Substitutions in a minibinder against GILT-like protein ZK669.3

The target was the GILT-like protein ZK669.3 of Caenorhabditis elegans.

Target sequence: KDKGANGDMVNIVAFGEGRCSDTSYWMKWHWLPMWRMLGSTGRINFDYHPYGIKTTCVDSESADDVVCDCHHGNRECLLNQLQACVIEALPNFEDYMEVVTCIQGKQNISMAAEVCFEGPTKLDRTKMMECAESRHGRKLFSDQENIVAQMAPEMDWAPWILINGTRYKEAEEDLWQFLCDRFIDPRPIHCPKKIVY

Starting minibinder sequence: SVEELFKESVEDAIDIIKKERKKKPMKWAVRTLKYMAEFIEDEDLRERLQKKLKKLAKYVEEGDFDKAQEVLEEMREILNQ

In silico complex, binder last:
């Protein structure tokens, strides 16, 4: 996709966990407000990876399958897998983040499925649930270990936020302000007042 | 519109405070709502909401989540008029 009308794209990559409260609060109070207010600028690119810390995956050579233990238990693995299935089905973040943020923090994938597939994206609830519970969903999830090794080998916290390839804790604490102050020039009209230190 | 986005964010804050009574996510909610309120074009509505946001910030800092929730519900009612 082309750059926005008045500047370079800002590339944001986030890693998070389906039952991590810090990831959930970040999505609700940092990603969503930022996207709601700055998305129309055309200057934001975003990729989400539902893969976090303290995850171990063991391959089954005979079954071409994988079993993972997730930081917050099997319910988290399943939520991560459901989010990964959504991302596979909707490769554009503008579409998949509506669903991913809905799934985030639900008690389990059944509860997520009750409400998160009714939006304009028209995802098939049954297909998504089958994917999440299948070896395909498990492999989609576990294959993200390669992405972590490439992009964030030092990751030791979730959510983990990269801007233009570099990790910034400020993006976890005030994404909207941080982007406006440091990365988006000229400053959009829907930016908070600049912080002067 | 920023007014509709603000309304959605108030609903998110109400949902969170009902489920979890914690300062950190509520402080983030307050900061977000304060940022968004500056862009509400209706001056009377903006000023009424900004007055409520001052009270909300105080109650969140004090850890008075009952009063914080009450203020959020008052803001919801203002936005639904």

All structures and binding outcomes described here were predicted by computation, and none was measured in an assay.

Round 1 introduced V2F/S9Q, which was predicted to make the binder a far looser partner. Both positions lay in its first helix. F2 kept the valine's contact with target M37 and added H190. S9 had rested against target W29, whereas the longer glutamine also reached P33 and hydrogen-bonded to R36 and the K28 backbone. Other contacts shifted, and binder K24 lost its salt bridge to target D22. The added bulk may have displaced the helix, though neither substitution could be blamed alone. The starting design remained the parent, the best design so far and the basis of the next round.

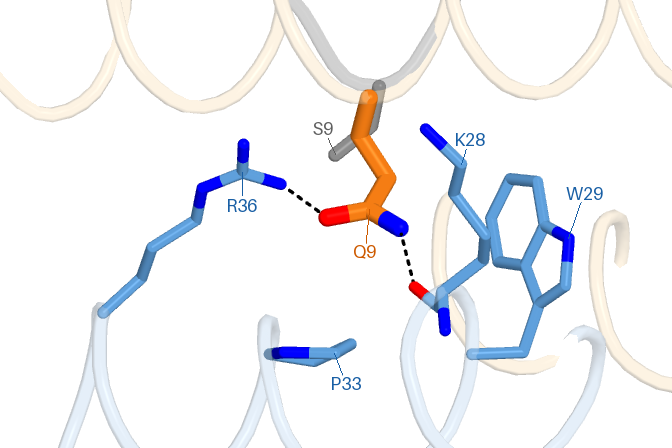
S9Q beside target K28, W29, P33 and R36, with the old side chain in gray, the new one in orange and target residues in blue. These views use one predicted model apiece and draw its polar contacts as dashes; some don't hold up in repeat predictions, and the text doesn't count them.

In round 2, predicted affinity for the E8W/K22M variant went down. E8, in the first helix, had formed a salt bridge with target R36, and the uncharged tryptophan found no lasting contact in its place. Binder position 22, in a loop, only grazed target Y25 as either lysine or methionine. The lost charge pair was the likelier cause, and the parent was kept.

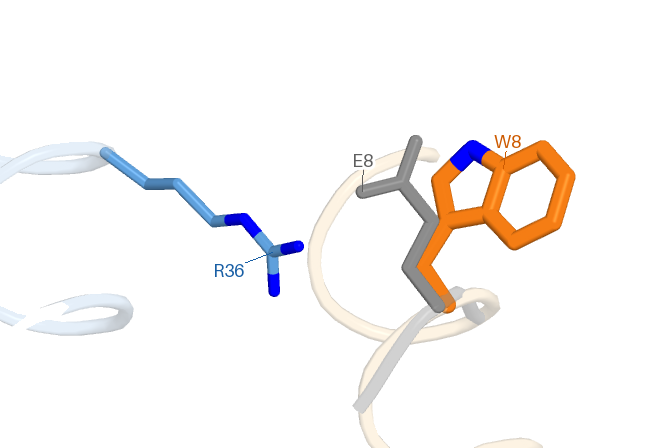
E8W shown with target R36.

Round 3 tested R31K in the second helix, and the direction of predicted binding was downward. The arginine had packed against target D174, formed a salt bridge with it and hydrogen-bonded to the E173 backbone. Lysine retained only the salt bridge, which suggested that a positive charge could not replace a close fit at this site. The substitution was dropped.

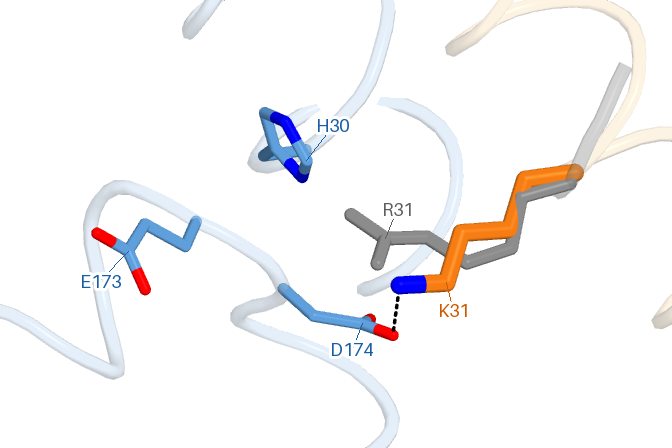
R31K shown with target H30, E173 and D174.

When the binder took on L5Q/W28K in round 4, its modelled engagement with the target was severely impaired. In the parent, L5 of the first helix lay against target R36, and W28 of the second lay among the rings of target Y25, W29 and H30. The variant could not be placed reliably on the target, so its contacts were unknown. Making two hydrophobic positions polar at once may have removed too much packing. Neither change was kept.

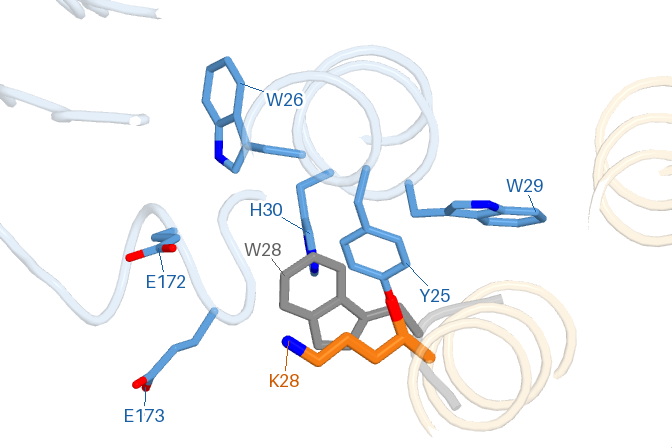
W28K shown with target Y25, W26, W29, H30, E172 and E173.

With K34Q/E38Q in round 5, the target was predicted to find the binder a tighter partner. Neither of these charged second-helix residues had made a steady contact with the target. Q34 now packed against target I195, as did binder Y35, while Q38 lay against target P192 and K193 and hydrogen-bonded to the K193 backbone. Glutamine offers methylene groups for packing and a neutral amide for hydrogen bonding, which apparently suited the target's C-terminal loop. Both substitutions entered the parent, their separate contributions unknown.

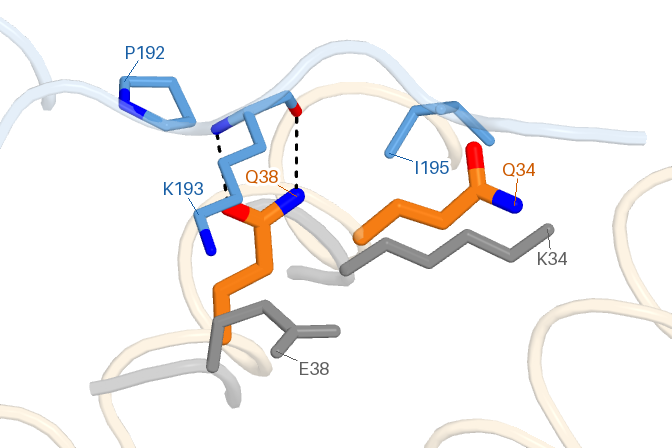
K34Q/E38Q shown with target P192, K193 and I195.

Computed affinity for the K24F/W28Y variant of round 6 went down slightly. Phenylalanine at position 24, early in the second helix, gave up the salt bridge to target D22 and gained nothing steady. Binder W28 had touched target Y25, W26, W29 and H30, whereas the tyrosine touched H30 and E173. The salt bridge between binder E8 and target R36 also disappeared. Any of these losses could have contributed, and the parent stood.

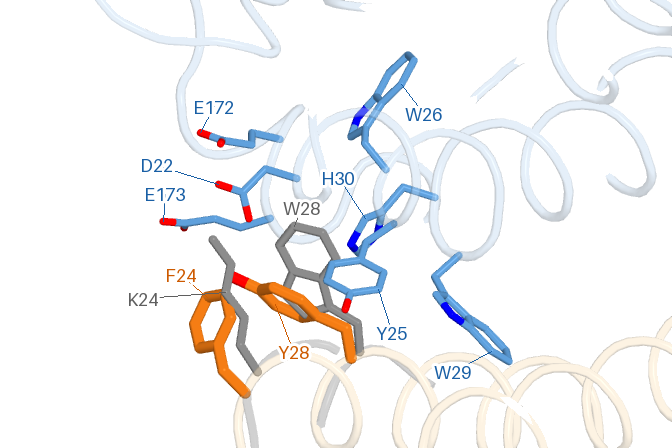
K24F/W28Y shown with target D22, Y25, W26, W29, H30, E172 and E173.

Round 7 made the single substitution M36I, and predicted binding moved slightly upward. The methionine, in the second helix, had contacted target P33 and W176, and isoleucine kept only W176. Binder W28 also lost touch with target W26, so the contacts did not explain the gain. A less flexible hydrophobic side chain may have cost less to hold against the tryptophan ring. M36I was carried forward.

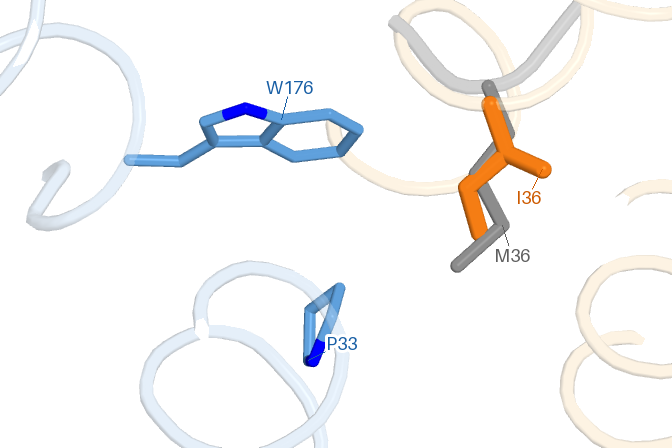
M36I shown with target P33 and W176.

With D12S in round 8, the binder's engagement was expected to be preserved. Serine at this first-helix position still lay against target K28 and W29, and a hydrogen bond to K28 replaced the aspartate's salt bridge. A small polar group seemed sufficient here, but it offered no advantage and the parent kept D12.

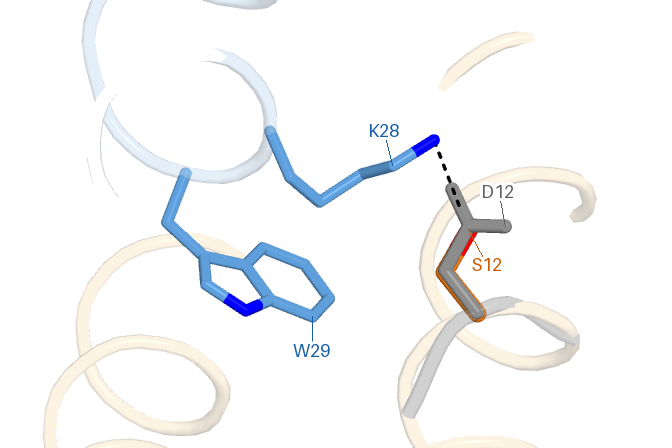
D12S shown with target K28 and W29.

Engineering Y35N/Q38D into the second helix in round 9 left the binder an essentially unchanged partner in the prediction. N35 still met target W176 and P192 but lost the tyrosine's contacts with D174, Q177 and I195. D38 made no stable contact, and binder Q34 came away from target I195. New hydrogen bonds, from binder W28 to the target E173 backbone and from binder R31 to target Q177, may have compensated. The pair was not adopted.

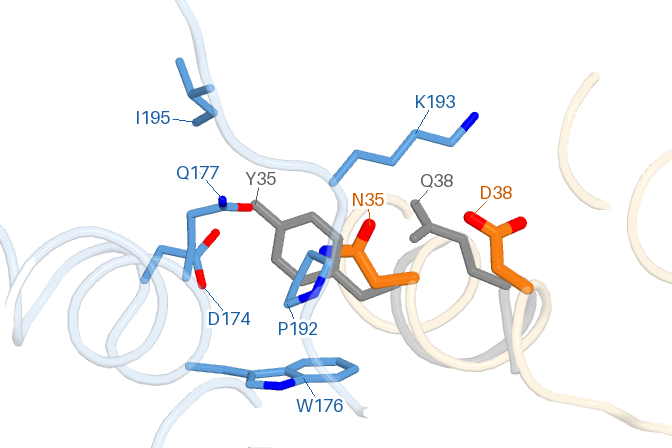
Y35N/Q38D shown with target D174, W176, Q177, P192, K193 and I195.

In round 10, predicted affinity for the R31M/Q38M variant stayed about the same. M31 packed against target D174 without the arginine's salt bridge or hydrogen bond, and M38 covered target P192 and K193 without the glutamine's hydrogen bond. Set beside R31K, which had kept the charge and lost the packing, this suggested that packing mattered more at position 31. The parent was retained.

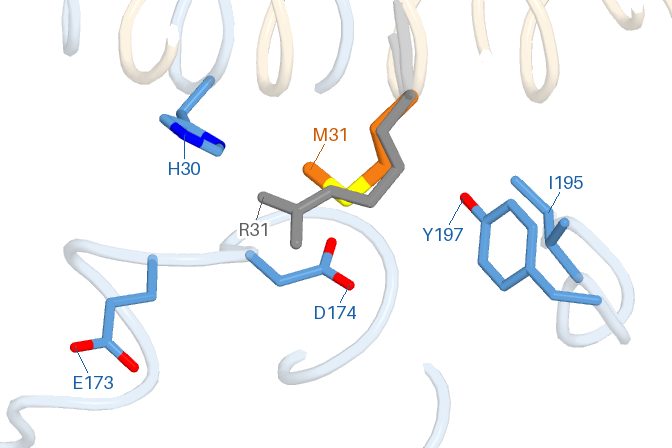
R31M shown with target H30, E173, D174, I195 and Y197.

Round 11 combined Q38D/F39W, and the predicted trend in binding was downward. F39, in the second helix, had nestled among target M37, W176, H190, C191 and P192. Tryptophan kept M37 and H190 and reached I189, but left the others. D38 again found no steady partner, and binder Q34 and Y35 both lost target I195. Because Q38D had been tolerated in round 9, suspicion fell on the larger ring, although the different pairings left this uncertain. The variant was set aside.

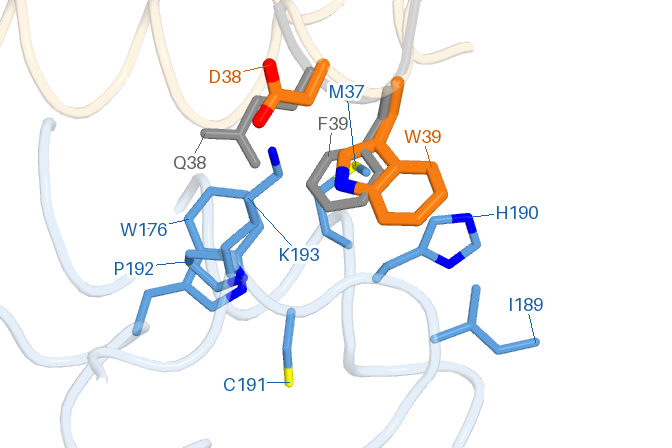
Q38D/F39W shown with target M37, W176, I189, H190, C191, P192 and K193.

When the binder took on W28Y/R31M in round 12, its modelled engagement was slightly enhanced. Y28 kept the tryptophan's contacts with target Y25, W29 and H30 and added E173. M31 stayed against target D174 while giving up the salt bridge and the hydrogen bond to the E173 backbone. Each substitution had appeared earlier in another pairing without benefit, so the gain may have depended on the combination, perhaps because methionine left room for tyrosine beside target E173. This variant became the parent.

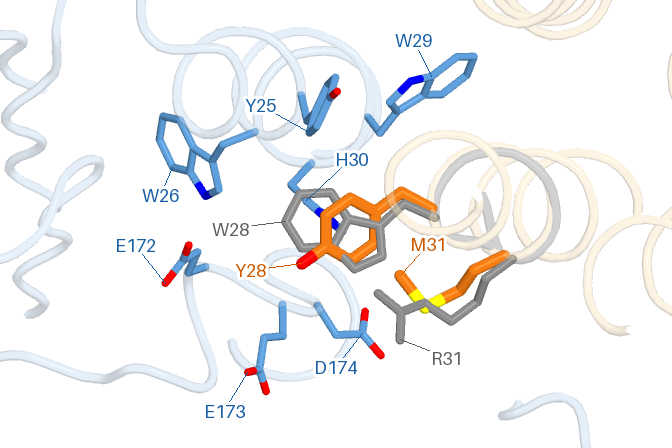
W28Y/R31M shown with target Y25, W26, W29, H30, E172, E173 and D174.

Round 13 introduced A13V/A29V, which was predicted to give the target a looser partner. The alanines, one on each of the first two helices, both touched target W29, and so did the valines. However, binder L5 lost its packing with target M37, E20 its packing with target Y25, and K24 its salt bridge to target D22. The branched side chains may have crowded the tryptophan and shifted the binder, and valine is also less favorable in a helix. The alanines were kept.

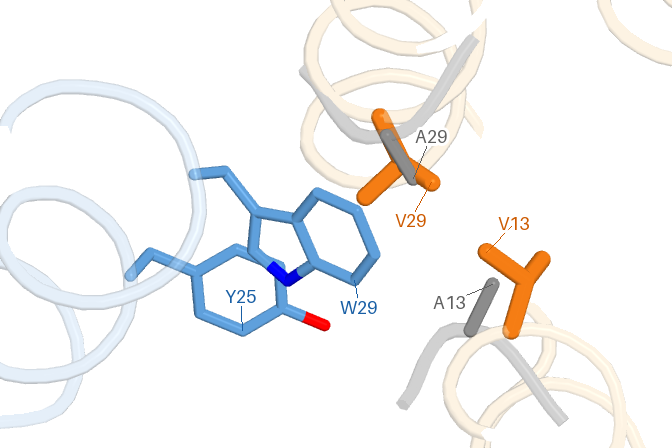
A13V/A29V shown with target Y25 and W29.

Computed affinity for the Y28S variant of round 14 was about unchanged. Serine lost the ring's packing against target Y25 and E173, but still touched W29 and formed a hydrogen bond to H30. That bond may have offset the smaller surface, and an aromatic ring appeared dispensable in this background. Y28 stayed in the parent.

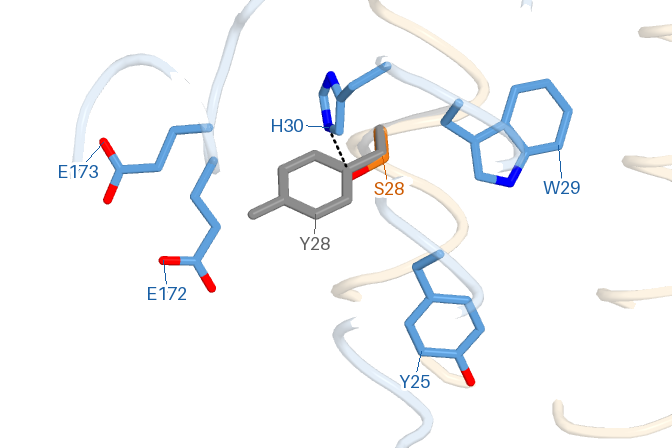
Y28S shown with target Y25, W29, H30, E172 and E173.

Round 15 tested L5W/Q34N, and predicted binding showed no clear movement. W5 kept the leucine's contacts with target P33, R36 and M37 and extended to W176. N34, like the glutamine, touched target I195 and hydrogen-bonded to Y197, against which it also packed. Elsewhere, gains and losses seemed to cancel: binder K24 acquired a salt bridge to target E172, for example, while E8 lost its bridge to target R36. Neither substitution was carried forward.

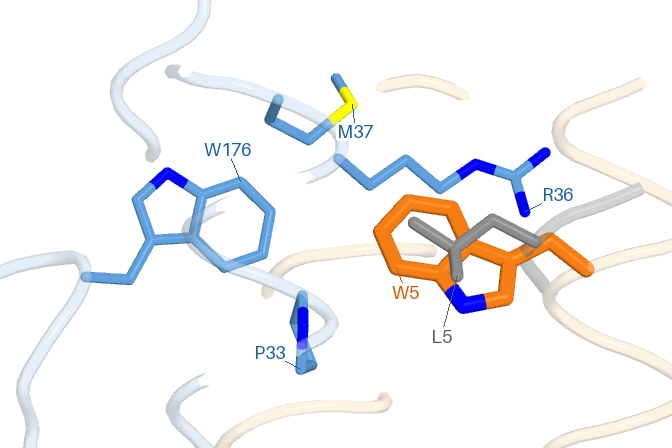
L5W shown with target P33, R36, M37 and W176.

With S9A in round 16, engagement with the target was predicted to be preserved. The serine had packed against target W29, which alanine only brushed. The hydroxyl therefore seemed unnecessary, and together with round 1 this hinted that small size was the useful property here. The parent kept S9.

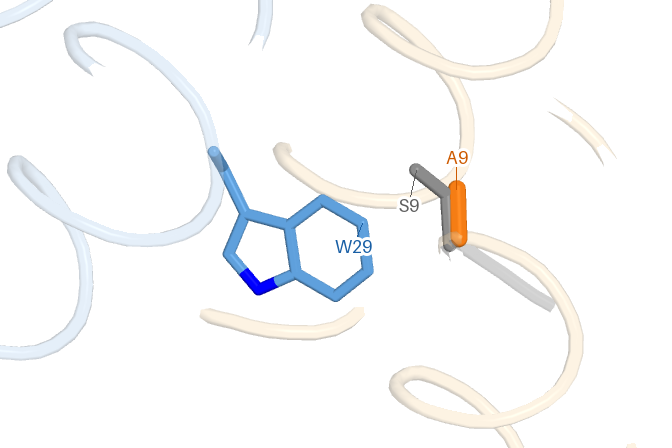
S9A shown with target W29.

In round 17, M31I/F39V made the binder a looser partner in the prediction. I31 left target D174 for Y197. V39 still touched target W176, H190, C191 and P192 but no longer reached M37, and binder A13 lost contact with target W29. Either branched side chain may have lacked the reach of the residue it replaced, and both were discarded.

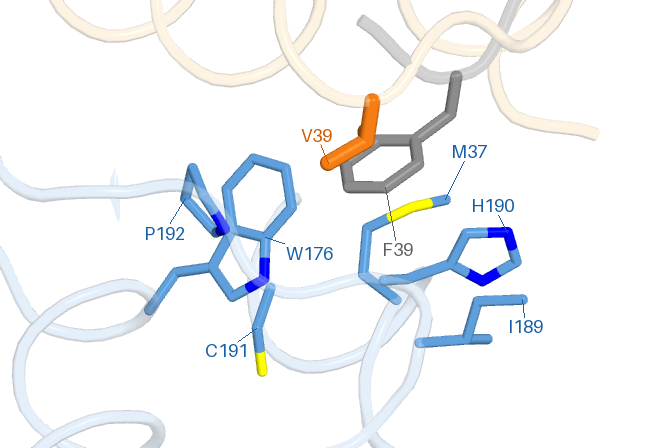
F39V shown with target M37, W176, I189, H190, C191 and P192.

Predicted affinity for the Y28H variant of round 18 held roughly level. Histidine packed against target Y25 and W29 and hydrogen-bonded to H30, while the contact with E173 was lost. The smaller polar ring appeared to be an even trade, and the parent was left as it was.

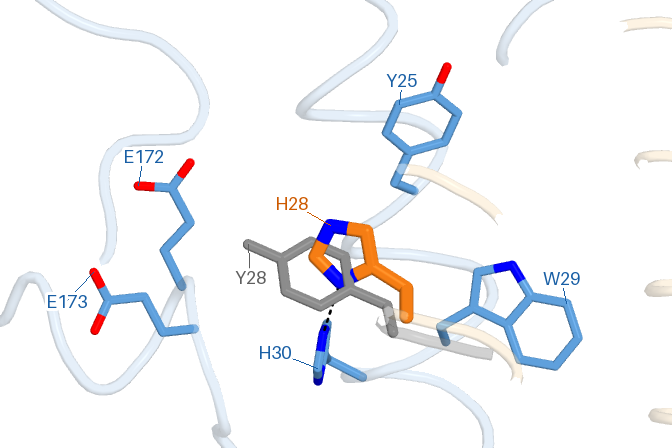
Y28H shown with target Y25, W29, H30, E172 and E173.

Round 19 made the substitution Y28M, with no appreciable shift in computed binding. Methionine lay against target Y25 and W29 but not H30 or E173. The packing shared by all the tolerated residues at this position was with target W29, which may have been the part that counted. The parent again kept its tyrosine.

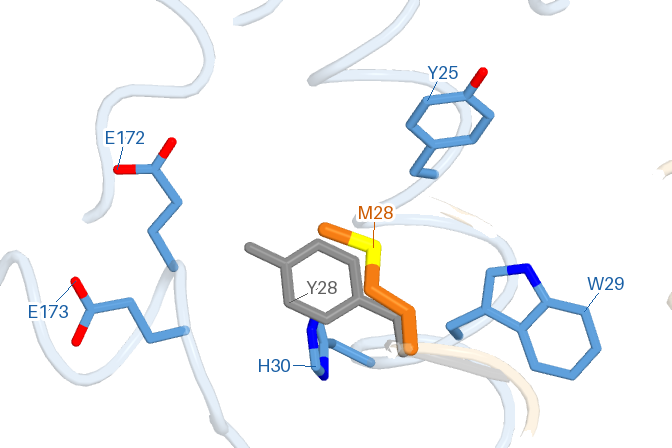
Y28M shown with target Y25, W29, H30, E172 and E173.

The best design overall was thus the parent from round 12, carrying W28Y/R31M/Q34 and Q38 from round 5 and I36 from round 7, or in full W28Y/R31M/K34Q/M36I/E38Q. All of these lay in the second helix. It was predicted to bind far better than the starting design, and its interface was modelled with confidence.

Final minibinder sequence: SVEELFKESVEDAIDIIKKERKKKPMKYAVMTLQYIAQFIEDEDLRERLQKKLKKLAKYVEEGDFDKAQEVLEEMREILNQ

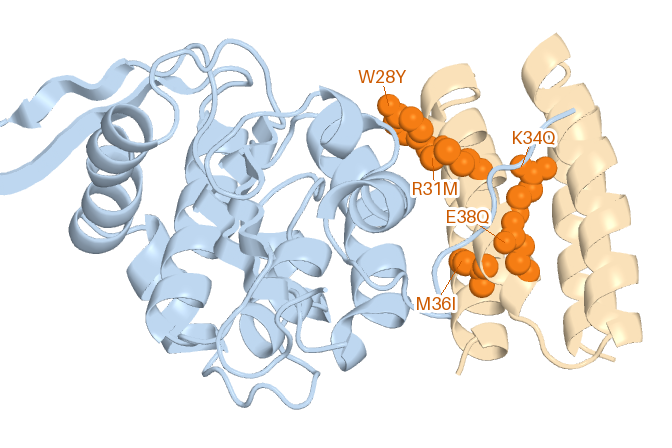
The final complex, with the target in pale blue, the binder in pale orange and the side chains that differ from the start as orange spheres.

Taken together, the predictions favored a binder that surrounded target W29 with small side chains, namely alanine at positions 13 and 29 and serine or alanine at 9. Binder I16 and T32 also met this tryptophan but were never varied. Position 28 was permissive, accepting tryptophan, tyrosine, histidine, methionine or serine, and position 5 accepted leucine or tryptophan. The best design retained the salt bridges from binder E8 to target R36 and from binder K24 to target D22, though neither was tested alone, while serine served as well as aspartate at position 12.

Further along the second helix, the predictions favored a long side chain at 31 that packed against target D174, isoleucine at 36 against target W176, and phenylalanine at 39 spanning target M37 and the loop from H190 to P192. Neutral side chains at 34 and 38, glutamines in the best design, extended the interface along the target's C-terminal loop. Lysine at 31 was the clearest change to avoid. Paired substitutions also counted against added bulk around target W29, polar residues at both 5 and 28, an aromatic residue in place of E8 or K24, and a larger or smaller side chain at 39.